An aspartate in a short loop between two strands lay amid the otherwise largely helical site on the target, an Immunity protein 35 domain-containing protein from Chitinophaga. The binder was an antibody Fv, numbered sequentially along each chain. Binding was never measured; all structures and outcomes were computed predictions.

Target sequence: MVTYQEALGIIKKYLNIDQDASFFIMEDKTVEFEYGWVFFYQTTDYIEINGVKVGLGGNAPYIVDKRDGSVHVTGTAYPHQKYINDYIEKVKHLGE

Starting Fv: VH: EVQLVESGGGLVQPGGSLRLSCAASGLTLEFNAMRWVRQAPGKGLEWVSLILVADRTYYADSVKGRFIISRHNSKNILYLQMNSLRAEDTAVYFCARNNLFTGLDVWGQGTAVTVSA VL: DIQLTQSPSFLSASVGDRVTITCRASQGISKALAWYQQKPGRAPKLLIYAASSLQSGVPSRFSGSGSGTVFTLTISSLQPEDFATYYCQQYYSNPWTFGQGTKLEIK

The predicted pose of the binder on its target:
């Protein structure tokens, strides 16, 4: 199994954060669950909509499965717990 | 389309060494767990080695201490370094993608290794 | 380690026949079982995963069933291109292991 630090390294590489990042991992928001971690990220930039500065929304969090280090995208249509539960249902009867 | 292409097989004497390569296209090895699987002539499939995305490695007992799985991410090539080869290592060696949901969903064509005096 | 035993080891059948291959696991593996087809001189090809799910591009005459310790692969109407060796494989726990294979010959 991969460790949290390994999973953090994986997602940083996956999102290309070490390239002078306009992104960062919100480590304080990371959710641990039975098969790994849900990582949230945010950009340091903003966009203007009708003269108002708005941070980027719609950043789907990522799951890193600790069994093999694979990266899985979630969504933004539901609370993160639903995506975690859906992932758990998908994998709970499959192997390590 | 995803492709895995093995190379580096050949004839080698007992005690010798050989390095197999698996070139990937349509698949980024850095973000995929990968396996080596072998098949002796006229025999079934036997797992050989596994490398996880975080570069943790695992080996079958029959090859542990003699074989080393590794990869070069920028070249997108998986390797199997085989040392102290024995006649029983004679097989076709395949690389395959490890997928938690589907098992081994992508395979290379294999490369033949013959260990013979 | 989880041992998989296939039966039969050899099978001879005619085009159009329904054939069934069985895989038995030495312990429960839930649905974490895959079936592969291998033709002579070729790499294995994934047919079925999660015991019963058909891999993309695989003809619908192939199906799988089972859970726990007993699994089957069925070909509903055998075609000439189906002569091959078939392997089951568990991915429930490491080490991932294969059945010994079933050679299917077409009469």
């Amino acid at each position: 199994m991969v460790t949290y630090q390994e999973a953090l390294g994986i997602i940083k590489k996956y999102l290309n954060i070490d390239q002078d990042a306009s992104f960062f991992i919100m480590e304080d928001k990371t959710v641990e669950f039975e098969y790994g971690w849900v990582f949230f990220y945010q950009t340091t930039d903003y966009i203007e909509i009708n003269g108002v500065k708005v941070g980027l929304g719609g950043n789907a969090p990522y799951i890193v499965d600790k069994r093999d280090g694979s990266v899985h995208v979630t969504g933004t249509a539901y609370p993160h717990q639903k995506y975690i539960n859906d992932y758990i249902e998908k994998v709970k009867h499959l192997g390590e | 389309e995803v492709q895995l292409v093995e190379s580096g097989g050949g004839l080698v004497q007992p005690g010798g060494s050989l390095r197999l390569s698996c070139a990937a296209s349509g698949l980024t090895l850095e973000f995929n767990a990968m396996r080596w699987v072998r098949q002796a002539p006229g025999k079934g499939l036997e797992w050989v080695s596994l490398i996880l995305v975080a570069d943790r490695t695992y080996y079958a007992d029959s090859v542990k201490g003699r074989f080393i799985i590794s990869r070069h991410n920028s070249k997108n090539i998986l390797y199997l370094q085989m040392n102290s080869l024995r006649a029983e290592d004679t097989a076709v060696y395949f690389c395959a993608r490890n997928n938690l949901f589907t098992g081994l969903d992508v395979w290379g064509q294999g490369t033949a290794v013959t260990v013979s005096a | 380690d989880i041992q998989l035993t296939q039966s039969p080891s050899f099978l001879s059948a005619s085009v159009g026949d329904r054939v069934t291959i069985t895989c038995r696991a030495s312990q429960g593996i839930s649905k974490a079982l895959a079936w592969y087809q291998q033709k002579p001189g070729r790499a294995p090809k994934l047919l079925i995963y999660a015991a019963s799910s058909l891999q993309s591009g695989v003809p619908s005459r192939f199906s799988g069933s089972g859970s726990g310790t007993v699994f089957t692969l069925t070909i509903s109407s055998l075609q000439p291109e189906d002569f091959a060796t078939y392997y089951c494989q568990q991915y429930y726990s490491n080490p991932w292991t294969f059945g010994q294979g079933t050679k299917l010959e077409i009469k």

That aspartate, target D68, initially touched heavy-chain L52 and L100 and shared a backbone hydrogen bond with heavy-chain V53. Heavy-chain F31, A54 and R56 met the target's N-terminal region, while heavy-chain F101 and the light chain covered its C-terminal helix and tail. Each design was made from the best so far, termed the incumbent.

## Design 1

Heavy-chain F101L with light-chain Y91F was predicted to underperform the incumbent by a wide margin. Heavy-chain F101 had rested against target H72, Y87, K90 and V91, and light-chain Y91 against target L94. The variant could not be placed reliably on the target. Loss of either the phenylalanine ring or the tyrosine hydroxyl could have been responsible.

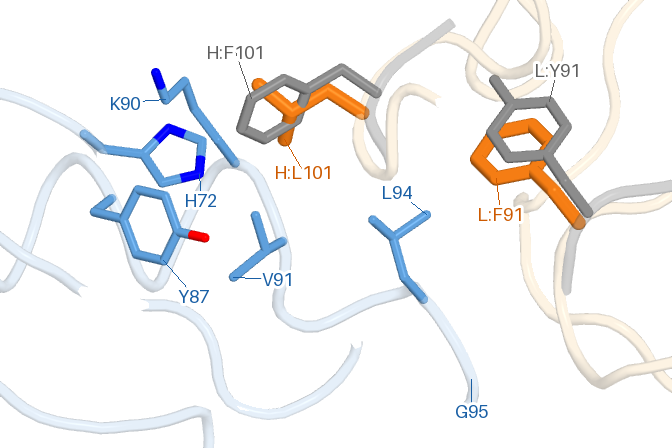
Heavy-chain F101L and light-chain Y91F are shown with old side chains in gray, new ones in orange, and target H72, Y87, K90, V91 and L94 in blue. In every panel, a dashed line is a polar contact in that particular model; the text follows the consensus of the predictions, so the two can differ.

## Design 2

Computed against the incumbent, heavy-chain L52I/R56L was positive for binding, and both changes were kept. Isoleucine preserved the contact with target D68. Position 56 exchanged a salt bridge to target E6 and a hydrogen bond to the M1 backbone for nonpolar contact with V2. Light-chain S30 also shifted its hydrogen bonding from the backbone of target H93 to L94 and G95. Neither change could be credited separately.

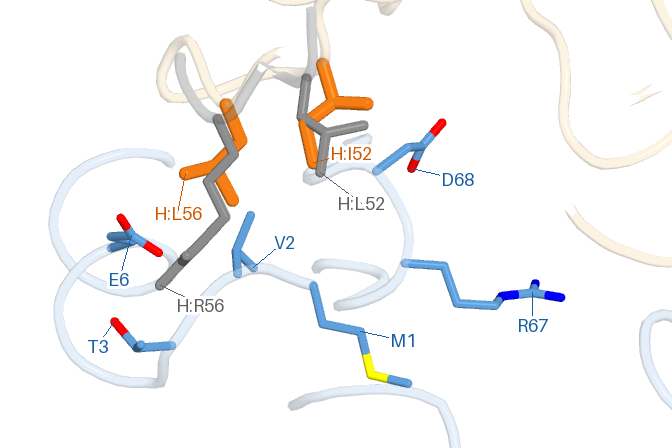
Heavy-chain L52I/R56L is shown near target M1, V2, E6 and D68.

## Design 3

With heavy-chain L100S and light-chain I29M, predicted binding came out far weaker than for the incumbent. No dependable binding geometry emerged. The leucine had spanned target D65, R67 and D68, whereas the isoleucine only grazed L94, suggesting that a small, polar serine covered the target loop poorly.

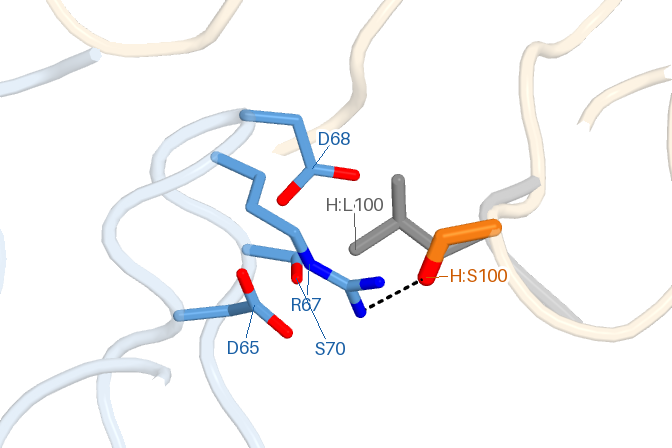
Heavy-chain L100S is shown beside target D65, R67, D68 and S70.

## Design 4

For heavy-chain L100V with light-chain I29V, modelled engagement faded relative to the incumbent. Heavy-chain V100 retained target R67 and D68 but no longer reached D65, while light-chain position 29 stayed at the margin of the interface. Side-chain length therefore seemed to matter at position 100, in addition to nonpolar character.

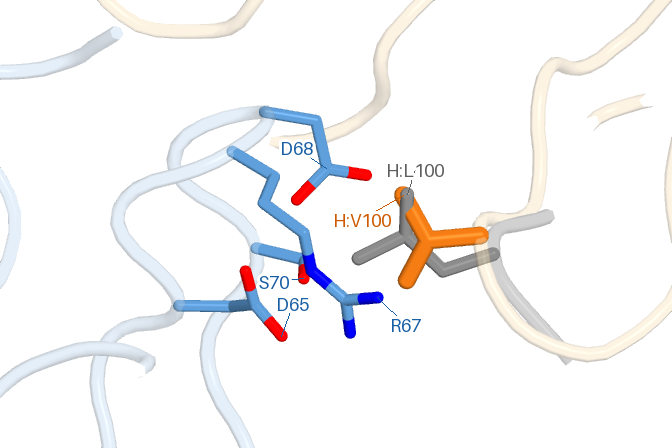
Heavy-chain L100V is shown against target D65, R67, D68 and S70.

## Design 5

Heavy-chain L56R with light-chain N94E was predicted to outperform the incumbent and replaced it. The restored arginine recovered its salt bridge to target E6 and its hydrogen bond to the M1 backbone, now alongside heavy-chain I52. Light-chain position 94 made no persistent contact before or after. The recovered polar bonds offered a plausible explanation, although the added negative charge might also have contributed.

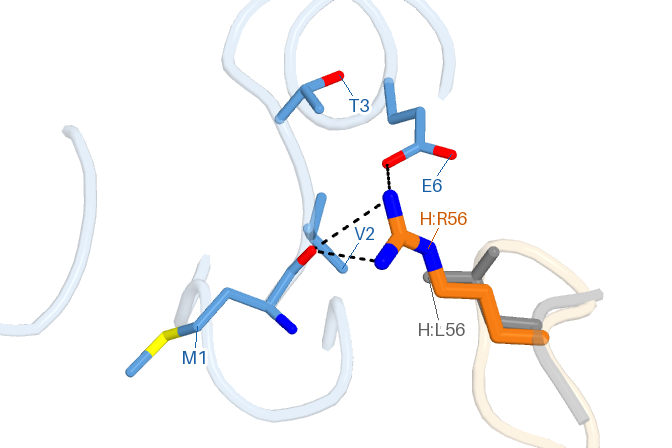
Heavy-chain L56R is shown near target M1, V2, T3 and E6.

## Design 6

Heavy-chain F31Y/F101V was computed to be strongly negative for binding relative to the incumbent, and its placement was uncertain. F31 had lain against target K13 and Y14, and F101 against target Y87, K90, V91 and L94. Valine was probably too small for the latter patch, though an effect of the new hydroxyl at position 31 could not be excluded.

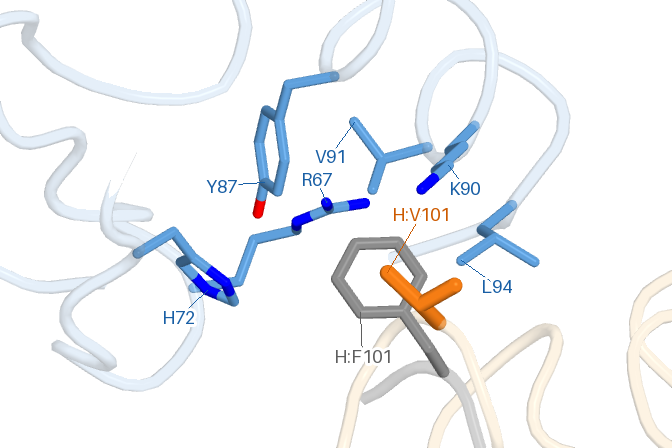
Heavy-chain F101V is shown among target H72, Y87, K90, V91 and L94.

## Design 7

With heavy-chain I52L/L100V, predicted binding came out weaker than for the incumbent. L52 kept target D68 and added M1, but V100 again fell short of target D65. This repetition supported a preference for leucine at position 100, although the reversion at position 52 may have shared the cost.

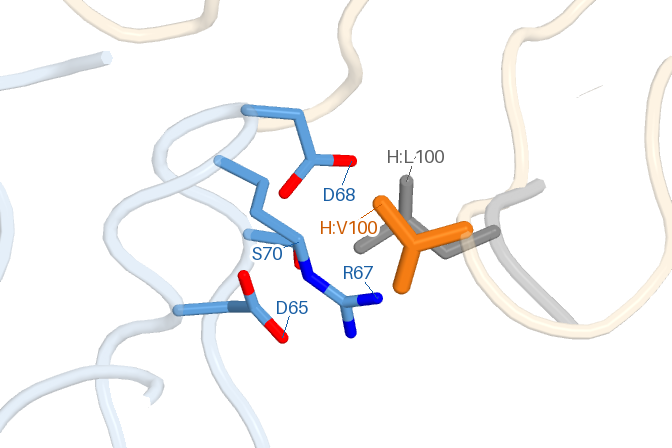
Heavy-chain L100V is shown with target D65, R67, D68 and S70.

## Design 8

For heavy-chain A54R with light-chain Y91M, engagement was expected to fall well below the incumbent's. The arginine retained target E6 and reached I10, but formed no salt bridge. The methionine lost the tyrosine's hold on target L94, and heavy-chain L100 lost target R67. Either added bulk near the N-terminal helix or removal of the aromatic ring could have unsettled the fit.

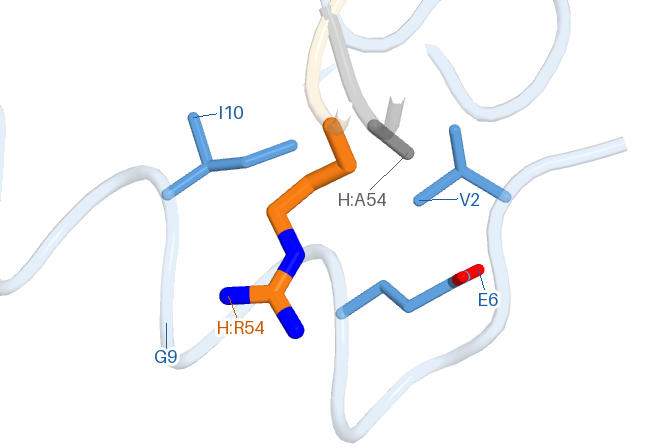
Heavy-chain A54R is shown beside target V2, E6, G9 and I10.

## Design 9

Light-chain S30K/Y92F roughly matched the incumbent in predicted binding and was not retained. Lysine stayed against target G95 but gave up the serine's hydrogen bonds to the L94 and E96 backbone. Position 92 went from glancing contact to none that persisted. Those hydrogen bonds apparently added little, perhaps because water could satisfy the same groups.

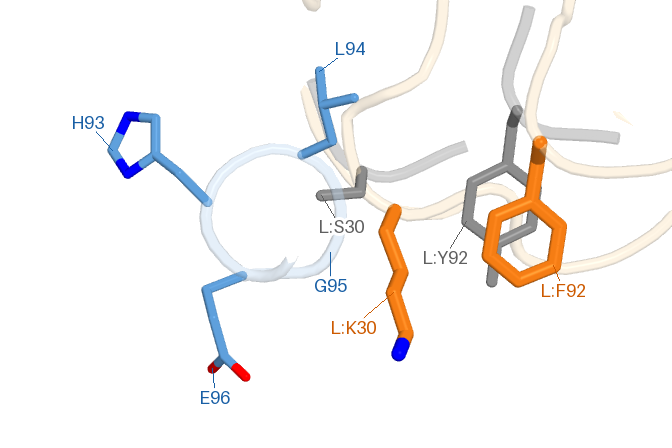
Light-chain S30K/Y92F is shown along target H93, L94, G95 and E96.

## Design 10

Computed against the incumbent, heavy-chain V53I/F101R was sharply negative for binding. I53 preserved the valine's interactions and added target S70. R101 kept only target K90, losing Y87, V91 and L94, and light-chain S30 lost its hydrogen bonds to the target backbone. A positive charge seemed poorly suited to a largely hydrophobic patch bordered by lysine.

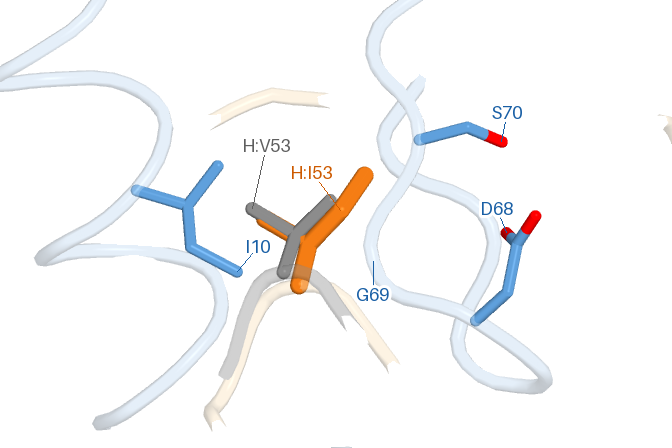
Heavy-chain V53I is shown near target I10, D68, G69 and S70.

## Design 11

With heavy-chain N99D and light-chain S30G, predicted binding came out stronger than for the incumbent, and both were carried forward. Glycine only brushed target L94, G95 and E96, but light-chain A32 gained a backbone hydrogen bond with L94. Removing the serine side chain may have let the two main chains pair more closely. Heavy-chain position 99 had no stable contact in either form, so any contribution was presumably indirect.

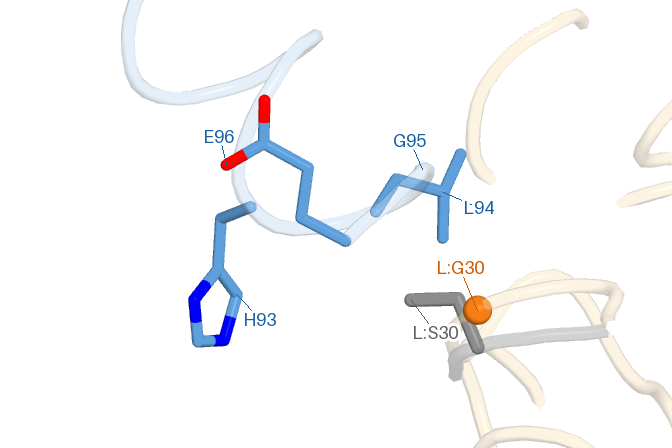
Light-chain S30G is shown beside target H93, L94, G95 and E96.

## Design 12

The heavy-chain A33M/R56Q variant's modelled engagement dropped far below the incumbent's. Methionine pressed against target D68, which alanine had scarcely reached, while glutamine lost the arginine's bonds to target M1 and E6. Because design 2 had tolerated losing those bonds, crowding at position 33 was a plausible contributor.

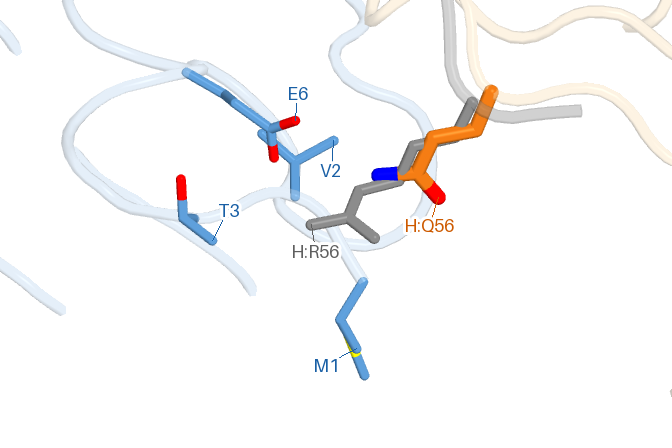
Heavy-chain R56Q is shown with target M1, V2, T3 and E6.

## Design 13

Heavy-chain I52L with light-chain G30S was predicted to underperform the incumbent. Leucine still met target D68. Serine regained hydrogen bonds to the backbone of target L94 and E96, but the bond between light-chain A32 and L94 disappeared. This mirrored design 11 and suggested that main-chain pairing was more valuable, although the heavy-chain change confounded the comparison.

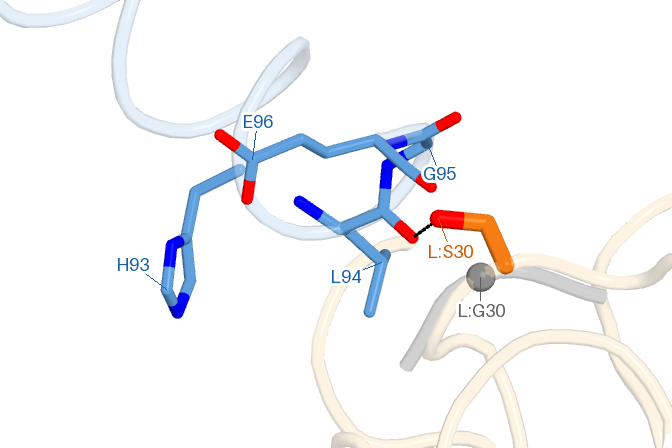
Light-chain G30S is shown near target H93, L94, G95 and E96.

## Design 14

Computed against the incumbent, light-chain I29W/K31A was essentially flat for binding and was not adopted. Tryptophan remained peripheral despite its size. Alanine kept the lysine's contact with target H93 and backbone bond to L94, and added a backbone bond to H93, consistent with position 31 acting largely through its main chain. Elsewhere, heavy-chain F101 gained target H72 while heavy-chain L100 lost target R67.

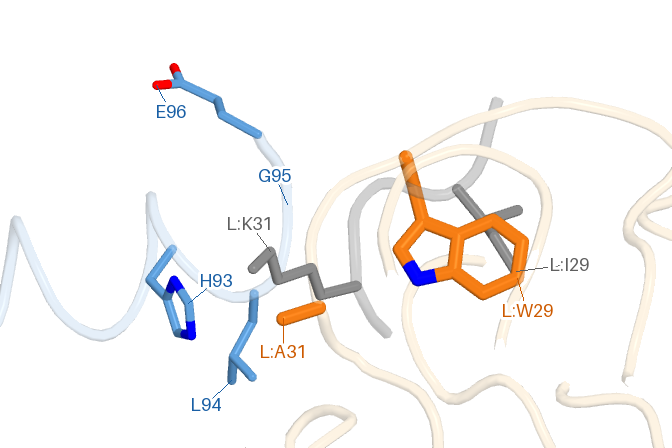
Light-chain I29W/K31A is shown along target H93, L94, G95 and E96.

## Design 15

With heavy-chain F101Y and light-chain K31Y, predicted binding came out weaker than for the incumbent. Heavy-chain Y101 kept target K90 but traded Y87 and V91 for L94. Light-chain Y31 retained its backbone bond and spread across target H93, L94 and E96. The added hydroxyl at position 101 may have displaced the ring from its hydrophobic seat, though neither change was tested alone.

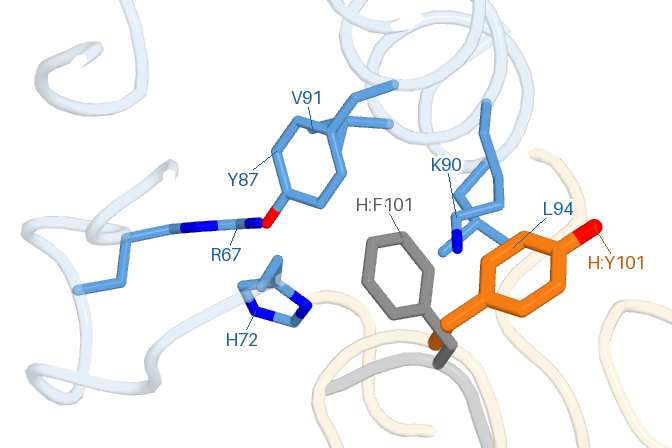
Heavy-chain F101Y is shown among target H72, Y87, K90, V91 and L94.

## Final design and target preferences

Design 11 was the best overall, with a confidently modelled interface and far better predicted binding than the starting Fv. It carried heavy-chain L52I/N99D and light-chain S30G/N94E.

Final Fv: VH: EVQLVESGGGLVQPGGSLRLSCAASGLTLEFNAMRWVRQAPGKGLEWVSLIIVADRTYYADSVKGRFIISRHNSKNILYLQMNSLRAEDTAVYFCARNDLFTGLDVWGQGTAVTVSA VL: DIQLTQSPSFLSASVGDRVTITCRASQGIGKALAWYQQKPGRAPKLLIYAASSLQSGVPSRFSGSGSGTVFTLTISSLQPEDFATYYCQQYYSEPWTFGQGTKLEIK

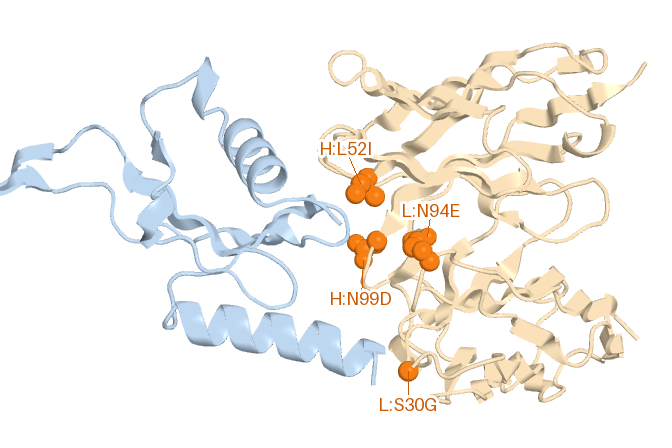
The final complex is shown with the target in pale blue, the binder in pale orange and side chains differing from the start as orange spheres.

Because changes came in pairs, preferences at single positions remained inferences. In the heavy chain, the predictions favored phenylalanine at 101 against target Y87, K90 and V91, and leucine at 100 reaching target D65. They also favored branched, nonpolar I52 and V53 around target D68, and R56 paired with target E6, while heavy-chain F31 covered target I10, K13 and Y14. In the light chain, they favored glycine at 30, backbone bonds from positions 31 and 32 to target L94, and Y91 against that same leucine.

The predictions argued most consistently against shortening heavy-chain L100 or replacing heavy-chain F101 with a smaller, charged or hydroxylated side chain. More tentatively, they disfavored bulk at heavy-chain positions 33 and 54 and loss of the tyrosine at light-chain position 91.